Designing a nanobody against a P-II family nitrogen regulator

How can a binder cover a surface that is both acidic and oily? The site on this P-II family nitrogen regulator from Mycoplasmatota is largely helical, with aspartates and glutamates set among valine, leucine and isoleucine. Nonpolar groups gain from being shielded from water, but carboxylates are costly to bury without a polar partner.

The target sequence: MVNLVIVLNKQEYLDDILTVLVENNVKGATIIDSQGMGSAIVSGDYRNIPLFGSLRNIIHDKHPYSKTIFTVVKEEIVEDLIKAIKDIFPEKKPGIGFMFTMPVNNIYLLDK

The starting nanobody, 112 residues long: EVQLVESGGGLVQAGGSLRLSCVASGITSPSLYMAWYRQPPGNERDWVATINLFGTRYADSVKGRFTVSRDNAKNTLYLQMNSLEPEDTATYYCWDHKRKIWGQGTLVTVSS

Predicted structure:
């Protein structure tokens, strides 16, 4: 089993991602509100932070909040699922988000 | 075998309207995720609109002018295009995300 983690900075795509999960027989996912470093810098009291190069790009980012989605899936389907999620994004726009996987050793259900 | 067939394209004056249809045949259930794309002459295929489990989403360039809908009993996806501009000239394709198939396209030409 692997945990597929989806960090979504453009929240307009949340419903598309959830639709793809349902269509691929994913039985559940956890959705949390999250905040990236760029949003924290802009909303925080970091007035003395140097504004060079990549940091300047972070400050001009206009997505103050993100969604982070966790779903535990079988290893056999995860690459196909990642491809299906990537196919949502017809344009290669910056700032959509990213995905990564983590191995899951054991799962302990709270009703057993 | 599953096929998507678009129709309703043609020549129209700027400011006019067209309604495109995409009929899916050979399916036993409708796909939850369907979309319209367009390919302007000499350019790459661009996303236009999506219909998913929760609703609809549109490219900024068509928002307010185009409306996607579907009739699941007829396995048909629609694109209502209003206030057409010469920049809307393209071959329009429907996309079935679950089955990863495209239609053959229908040409829309908007004259000034």
């Amino acid at each position: 089993m692997v945990n597929l983690v989806i960090v979504l900075n453009k929240q307009e795509y949340l419903d598309d991602i959830l639709t793809v999960l349902v269509e691929n027989n994913v039985k559940g996912a956890t959705i949390i509100d999250s905040q990236g470093m760029g949003s924290a810098i802009v909303s925080g009291d970091y007035r003395n932070i140097p504004l060079f190069g990549s940091l300047r790009n972070i400050i001009h980012d206009k997505h103050p909040y993100s969604k982070t989605i966790f779903t535990v899936v079988k290893e056999e389907i995860v690459e196909d699922l990642i491809k299906a999620i990537k196919d949502i994004f017809p344009e290669k726009k910056p700032g959509i988000g990213f995905m990564f996987t983590m191995p899951v050793n054991n799962i302990y259900l709270l009703d057993k | 075998e599953v096929q998507l067939v678009e129709s309703g394209g043609g020549l129209v004056q700027a400011g006019g309207s067209l309604r495109l249809s995409c009929v899916a045949s050979g399916i036993t259930s409708p796909s939850l995720y369907m979309a319209w794309y367009r390919q302007p002459p000499g350019n790459e295929r661009d996303w236009v609109a999506t219909i998913n489990l929760f609703g609809t989403r549109y490219a900024d360039s068509v928002k307010g002018r185009f409306t996607v809908s579907r009739d699941n009993a007829k396995n048909t996806l629609y694109l209502q295009m209003n206030s057409l501009e010469p920049e809307d000239t393209a071959t329009y394709y429907c996309w079935d995300h679950k089955r990863k198939i495209w239609g053959q396209g229908t040409l829309v030409t908007v004259s000034s």

All structures and outcomes here come from computer modelling, and none is an experimental measurement. Residues are numbered sequentially along each chain, without an antibody numbering scheme.

At the start, the binder's CDR1 loop reaches from the target's Asp16 to Glu23, CDR2 covers the stretch from Glu12 to Val22, and CDR3 meets Val20, Glu23, Ala84 and Asp87. Each trial makes one mutation in the working design, meaning the best so far, and is judged against it. Mutated residues are always the binder's.

Q: What does Lys100→Arg do in CDR3?

A: It is computed to be favorable and enters the working design. Lysine forms a salt bridge with the target's Asp87. Arginine keeps that bridge and also lies against Lys83 and Ala84, while the binder's His97 loses its packing with Ala84. The broader guanidinium group may cover enough extra surface to offset sitting near the positive charge of Lys83.

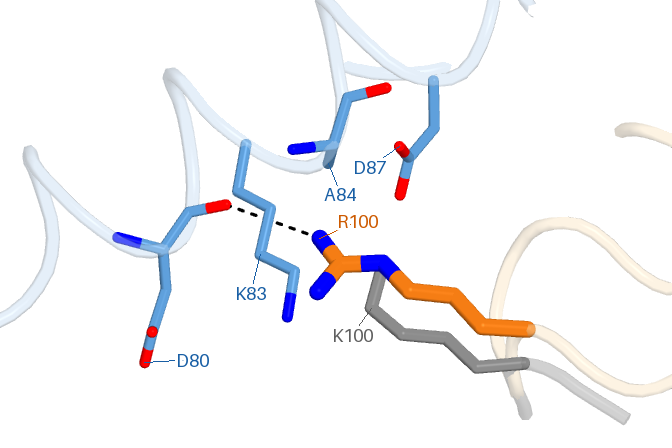
Lys100→Arg beside the target's Lys83, Ala84 and Asp87, with the old side chain gray, the new one orange and target residues blue. Each close-up shows one of several predicted models, with close polar atoms joined by dashes; a bond that most other predictions lack is treated as absent in the text.

Q: How does Leu32→Ser fare in CDR1?

A: The change is computed to be unfavorable, so leucine stays. Leucine rests against the target's Val22 and Glu23, and its backbone hydrogen-bonds to Glu23. Serine preserves the Glu23 contacts but no longer reaches Val22. Although the binder's Tyr33 and His97 pick up contact with Val20, the position seems to prefer more nonpolar bulk.

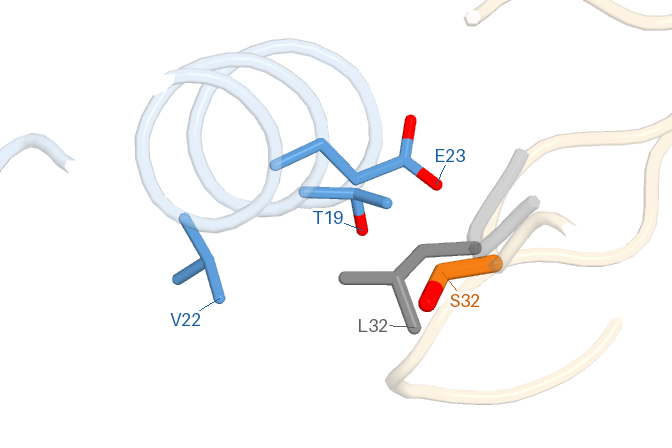
Leu32→Ser with the target's Thr19, Val22 and Glu23.

Q: What follows from Asn52→Pro in CDR2?

A: This mutation is computed to be strongly unfavorable and is dropped. Asparagine sits against the target's Asp15 and Thr19 and hydrogen-bonds to Asp16. Proline still touches Asp15 and Thr19 but cannot donate that bond, and a new one from the binder's Tyr33 to Asp16 does not rescue the design. Neighboring Leu53 and Phe54 also lose the target's Val22 and Leu18, respectively, suggesting that the ring disturbs the loop.

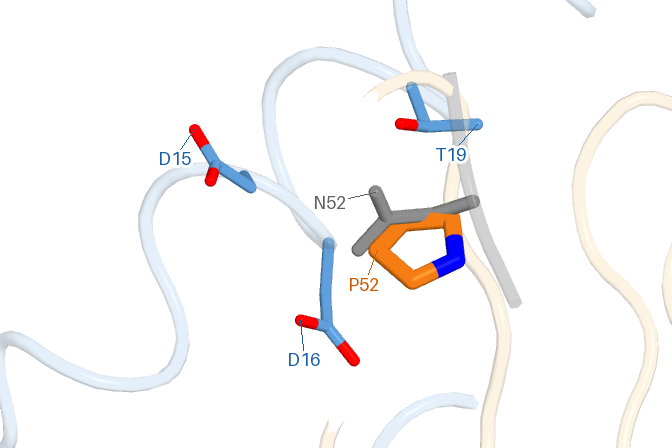
Asn52→Pro with the target's Asp15, Asp16 and Thr19.

Q: Further along CDR2, what about Phe54→Thr?

A: The computed effect is unfavorable, and phenylalanine remains. Its ring lies against the target's Asp15 and Leu18. Threonine adds a hydrogen bond to Asp15 but gives up Leu18. An exposed hydrogen bond competes with water, so it is probably poor payment for the lost hydrophobic contact.

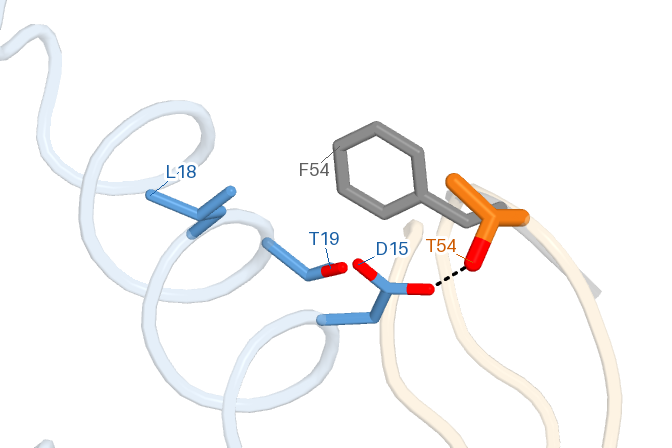
Phe54→Thr with the target's Asp15, Leu18 and Thr19.

Q: Back in CDR1, what comes of Leu32→Pro?

A: Proline is computed to be unfavorable and is not kept. It still touches the target's Glu23, but the Val22 contact and the backbone hydrogen bond both disappear, and proline has no backbone NH to offer. The binder's His97 gains a hydrogen bond to Glu23, apparently too little to replace what leucine provides.

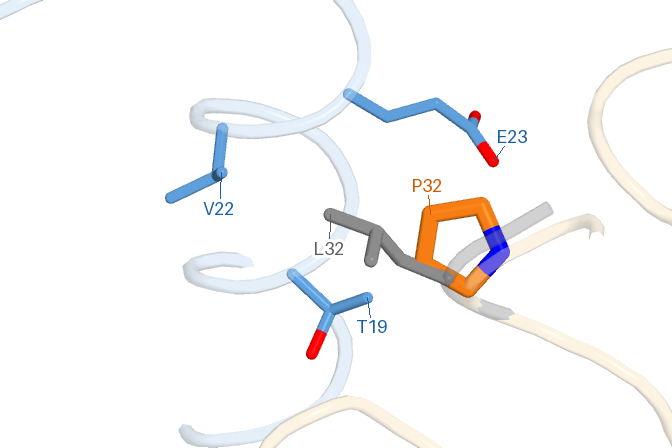
Leu32→Pro with the target's Thr19, Val22 and Glu23.

Q: What happens with Arg100→Leu in CDR3?

A: It is computed to be unfavorable, leaving arginine in place. Leucine touches the target's Asp87 without forming a salt bridge, and it loses Lys83 and Ala84. Removing the like-charge encounter with Lys83 seems to matter less than pairing with Asp87.

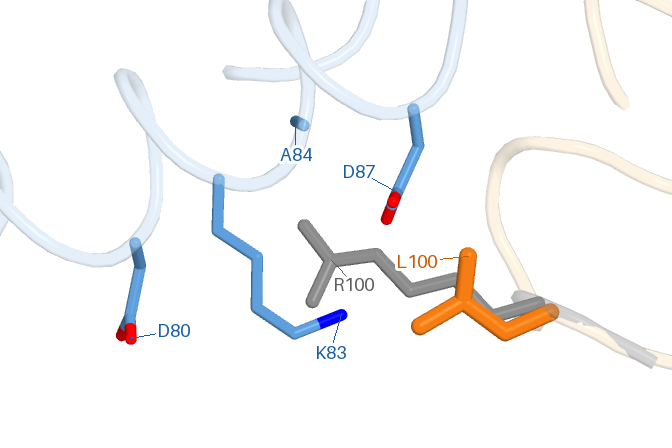
Arg100→Leu with the target's Lys83, Ala84 and Asp87.

Q: How does Pro30→Met turn out in CDR1?

A: The mutation is computed to be favorable and is carried forward. Both side chains only graze the target's Glu23, and the binder's Leu32 loses its contact with Val22, so the contacts do not explain the gain. Freeing the backbone from proline's ring might let the loop settle better.

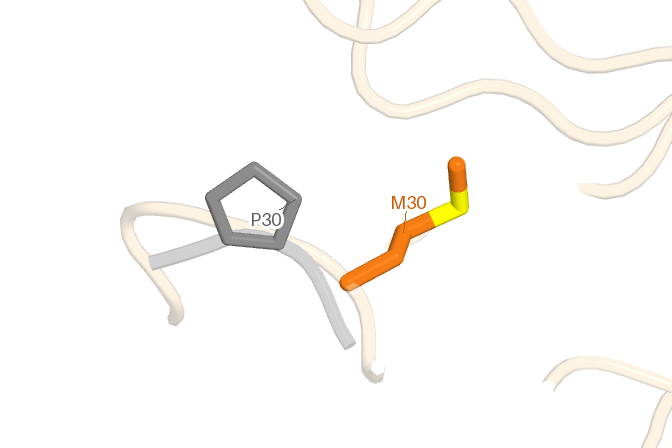
Pro30→Met, with no target residue near enough to be drawn.

Q: What is the effect of Tyr33→Arg, also in CDR1?

A: Arginine is computed to be favorable, and the working design adopts it. By this stage tyrosine simply lies against the target's Asp16. Arginine keeps that contact, adds a salt bridge to it and reaches Ile88, while the binder's Arg100 slips away from Ala84. A long, partly nonpolar stem with a positive tip plausibly suits this mix of acid and hydrocarbon.

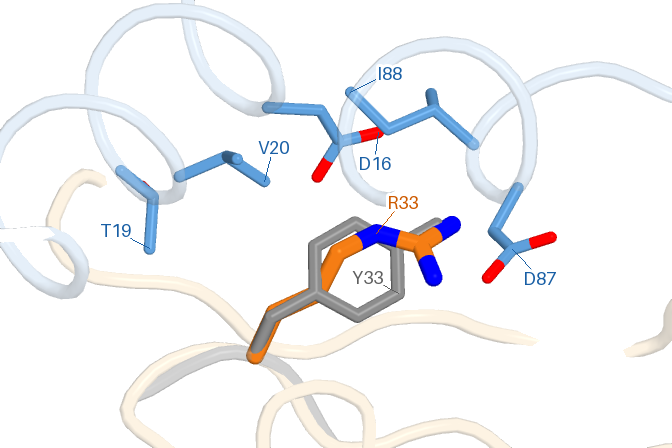
Tyr33→Arg with the target's Asp16, Thr19, Val20 and Ile88.

Q: What does Phe54→Asp do in CDR2?

A: The result is computed to be highly unfavorable, and the mutation is discarded. The model no longer places the nanobody with confidence, so new contacts cannot be read. Aspartate would remove the ring that covers the target's Leu18 and put a negative charge beside Asp15, which may explain why it fares worse than threonine.

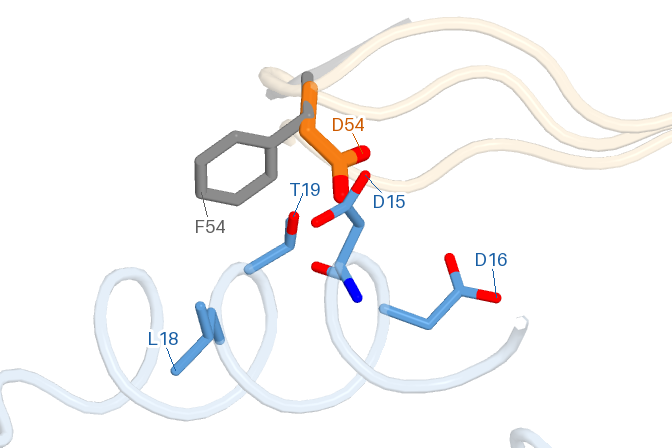
Phe54→Asp laid onto the earlier design's pose, with the target's Asp15, Asp16 and Leu18.

Q: And Asn52→Asp in the same loop?

A: This too is computed to be strongly unfavorable, so asparagine stays. No reliable binding arrangement emerges. The side chains are nearly the same shape, but aspartate swaps a hydrogen-bond donor for a negative charge, which would probably repel the target's Asp15 and Asp16.

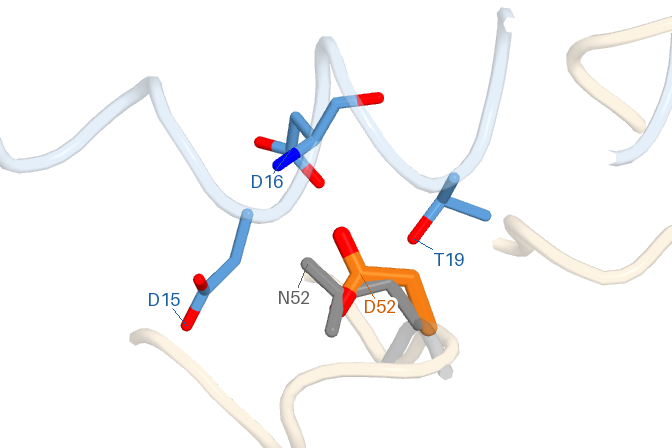
Asn52→Asp laid onto the earlier design's pose, with the target's Asp15, Asp16 and Thr19.

Q: How does Asn52→Tyr compare?

A: Tyrosine is computed to be very unfavorable and is set aside. Again the nanobody's position is uncertain. The large ring may not fit where asparagine nestles against the target's Asp15 and Thr19. Together, the variants here suggest a need for a compact, neutral donor to Asp16.

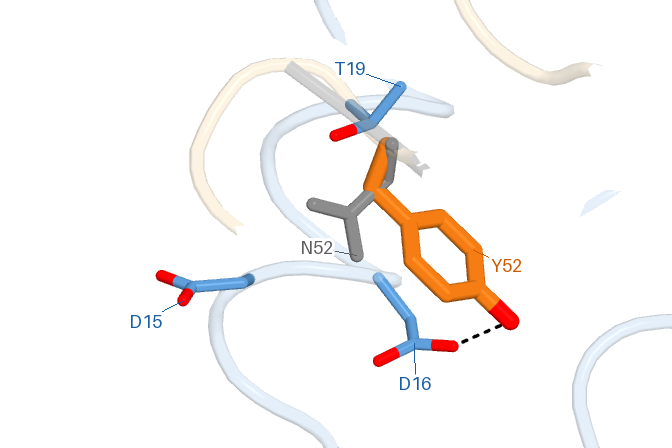
Asn52→Tyr with the target's Asp15, Asp16 and Thr19.

Q: What results from Leu32→Gly in CDR1?

A: The computed outcome is sharply unfavorable, and leucine is retained. Glycine keeps the backbone hydrogen bond to the target's Glu23 but has no side chain to lay against it. The binder's Ser31 also loses its hydrogen bond to Glu23, and His97 leaves Ile88. Leucine is already out of touch with Val22 here, so its value may lie in covering Glu23 and steadying the loop.

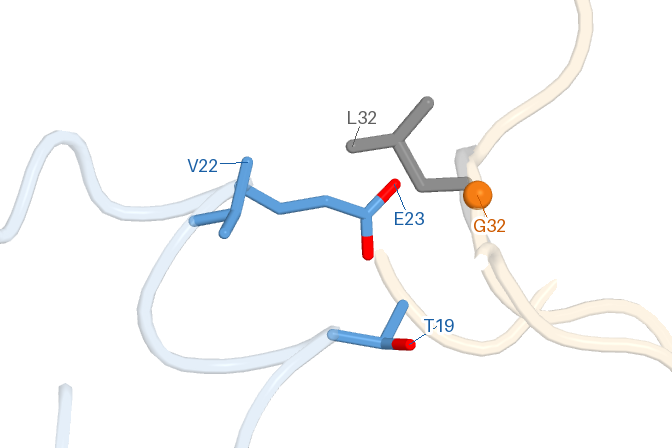
Leu32→Gly with the target's Thr19, Val22 and Glu23.

Q: Next door, what does Ser31→Ala bring?

A: It is computed to be about neutral, and the working design keeps serine. Alanine loses the hydrogen bond to the target's Glu23 and hardly reaches that residue. Meanwhile the binder's Lys98 forms a salt bridge with Glu23 and Leu32 regains Val22, which may compensate, although His97 loses Val20.

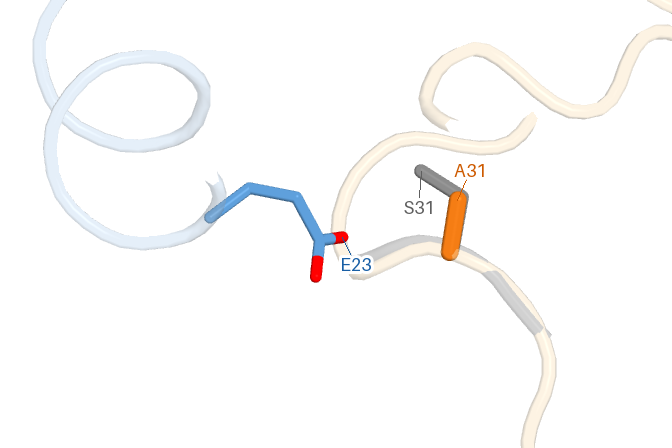
Ser31→Ala with the target's Glu23.

Q: What about Leu53→Met in CDR2?

A: The computed outcome is essentially unchanged, so leucine stays. Both residues lie against the target's Thr19 and Val22 and make a backbone hydrogen bond to Thr19. Either of these similarly sized nonpolar side chains appears adequate.

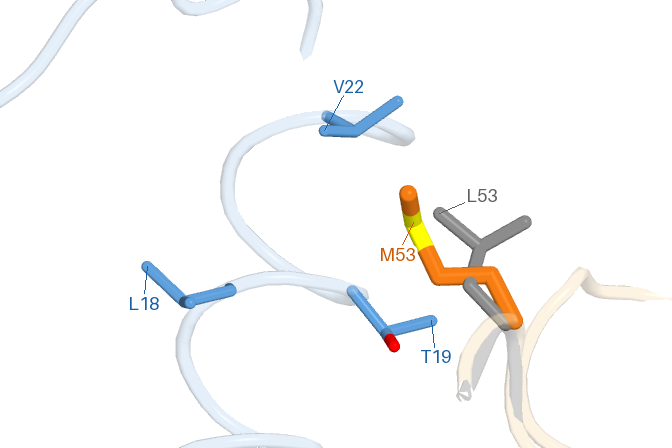
Leu53→Met with the target's Leu18, Thr19 and Val22.

Q: How does Arg100→Leu fare now that Met30 and Arg33 are present?

A: Once more it is computed to be unfavorable and is not adopted. Arginine's salt bridge with the target's Asp87 and its contact with Lys83 give way to simple packing against Asp87. The repeat supports a preference for positive charge here.

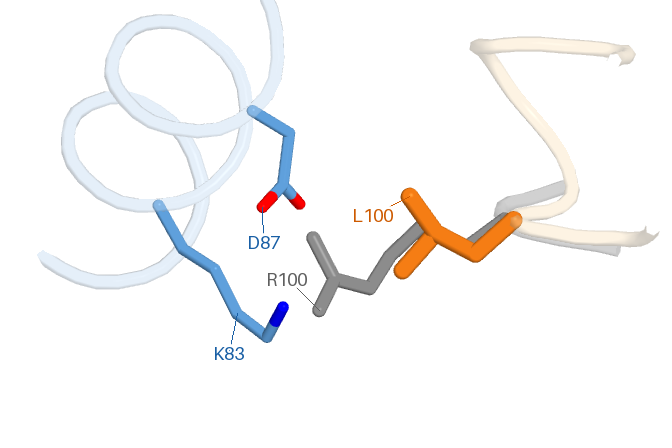
Arg100→Leu with the target's Lys83 and Asp87.

Q: What does Ser31→Tyr do in CDR1?

A: It is computed to be strongly unfavorable, and serine remains. Tyrosine loses the hydrogen bond to the target's Glu23 and finds no lasting contact of its own. The interface shifts, with the binder's Arg33 making a backbone hydrogen bond to Glu23 and His97 leaving Val20 and Ile88. Since alanine gives up serine's bond without penalty, bulk is the likelier problem.

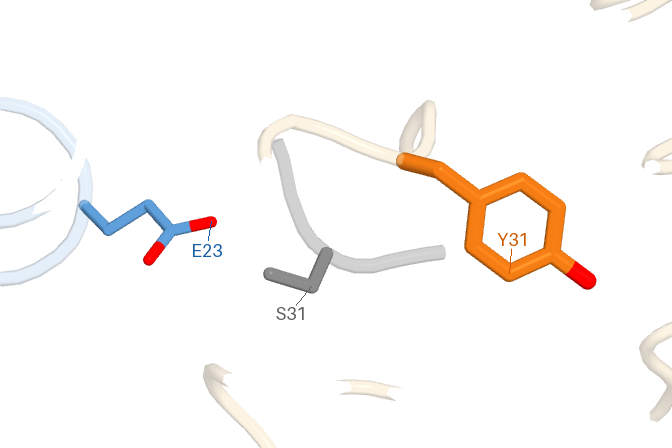
Ser31→Tyr with the target's Glu23.

The best design overall combines Pro30→Met, Tyr33→Arg and Lys100→Arg. It is computed to be far more favorable than the start, and its interface is predicted with confidence.

The final sequence: EVQLVESGGGLVQAGGSLRLSCVASGITSMSLRMAWYRQPPGNERDWVATINLFGTRYADSVKGRFTVSRDNAKNTLYLQMNSLEPEDTATYYCWDHKRRIWGQGTLVTVSS

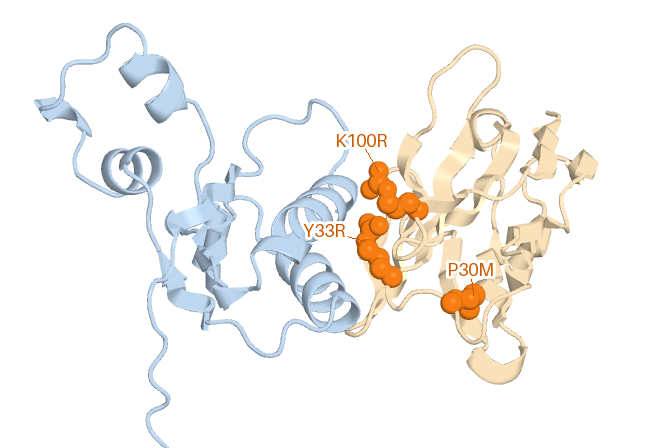
The final complex, with the target pale blue, the binder pale orange and the side chains that differ from the start as orange spheres.

Q: What does this target want from a binder?

A: The predictions favor positive or hydrogen-bonding side chains facing its acids, with nonpolar bulk alongside. Arginines at binder positions 33 and 100 pair with the target's Asp16 and Asp87, and position 52 does best with asparagine donating to Asp16. The binder's Arg57, also paired with Asp16, and His97, against Val20, Asp87 and Ile88, contribute to the modelled interface but are untested.

For packing, the predictions favor the binder's Phe54 over the target's Leu18, leucine or methionine at 53 against Thr19 and Val22, and Leu32 against Glu23. Position 31 is best kept small, and methionine is preferred to proline at 30 for reasons that remain unclear. They disfavor negative charge near the target's Asp15 and Asp16, proline at binder positions 32 or 52, large rings at 31 or 52, smaller side chains at 32 or 54, and loss of the positive charge at 100.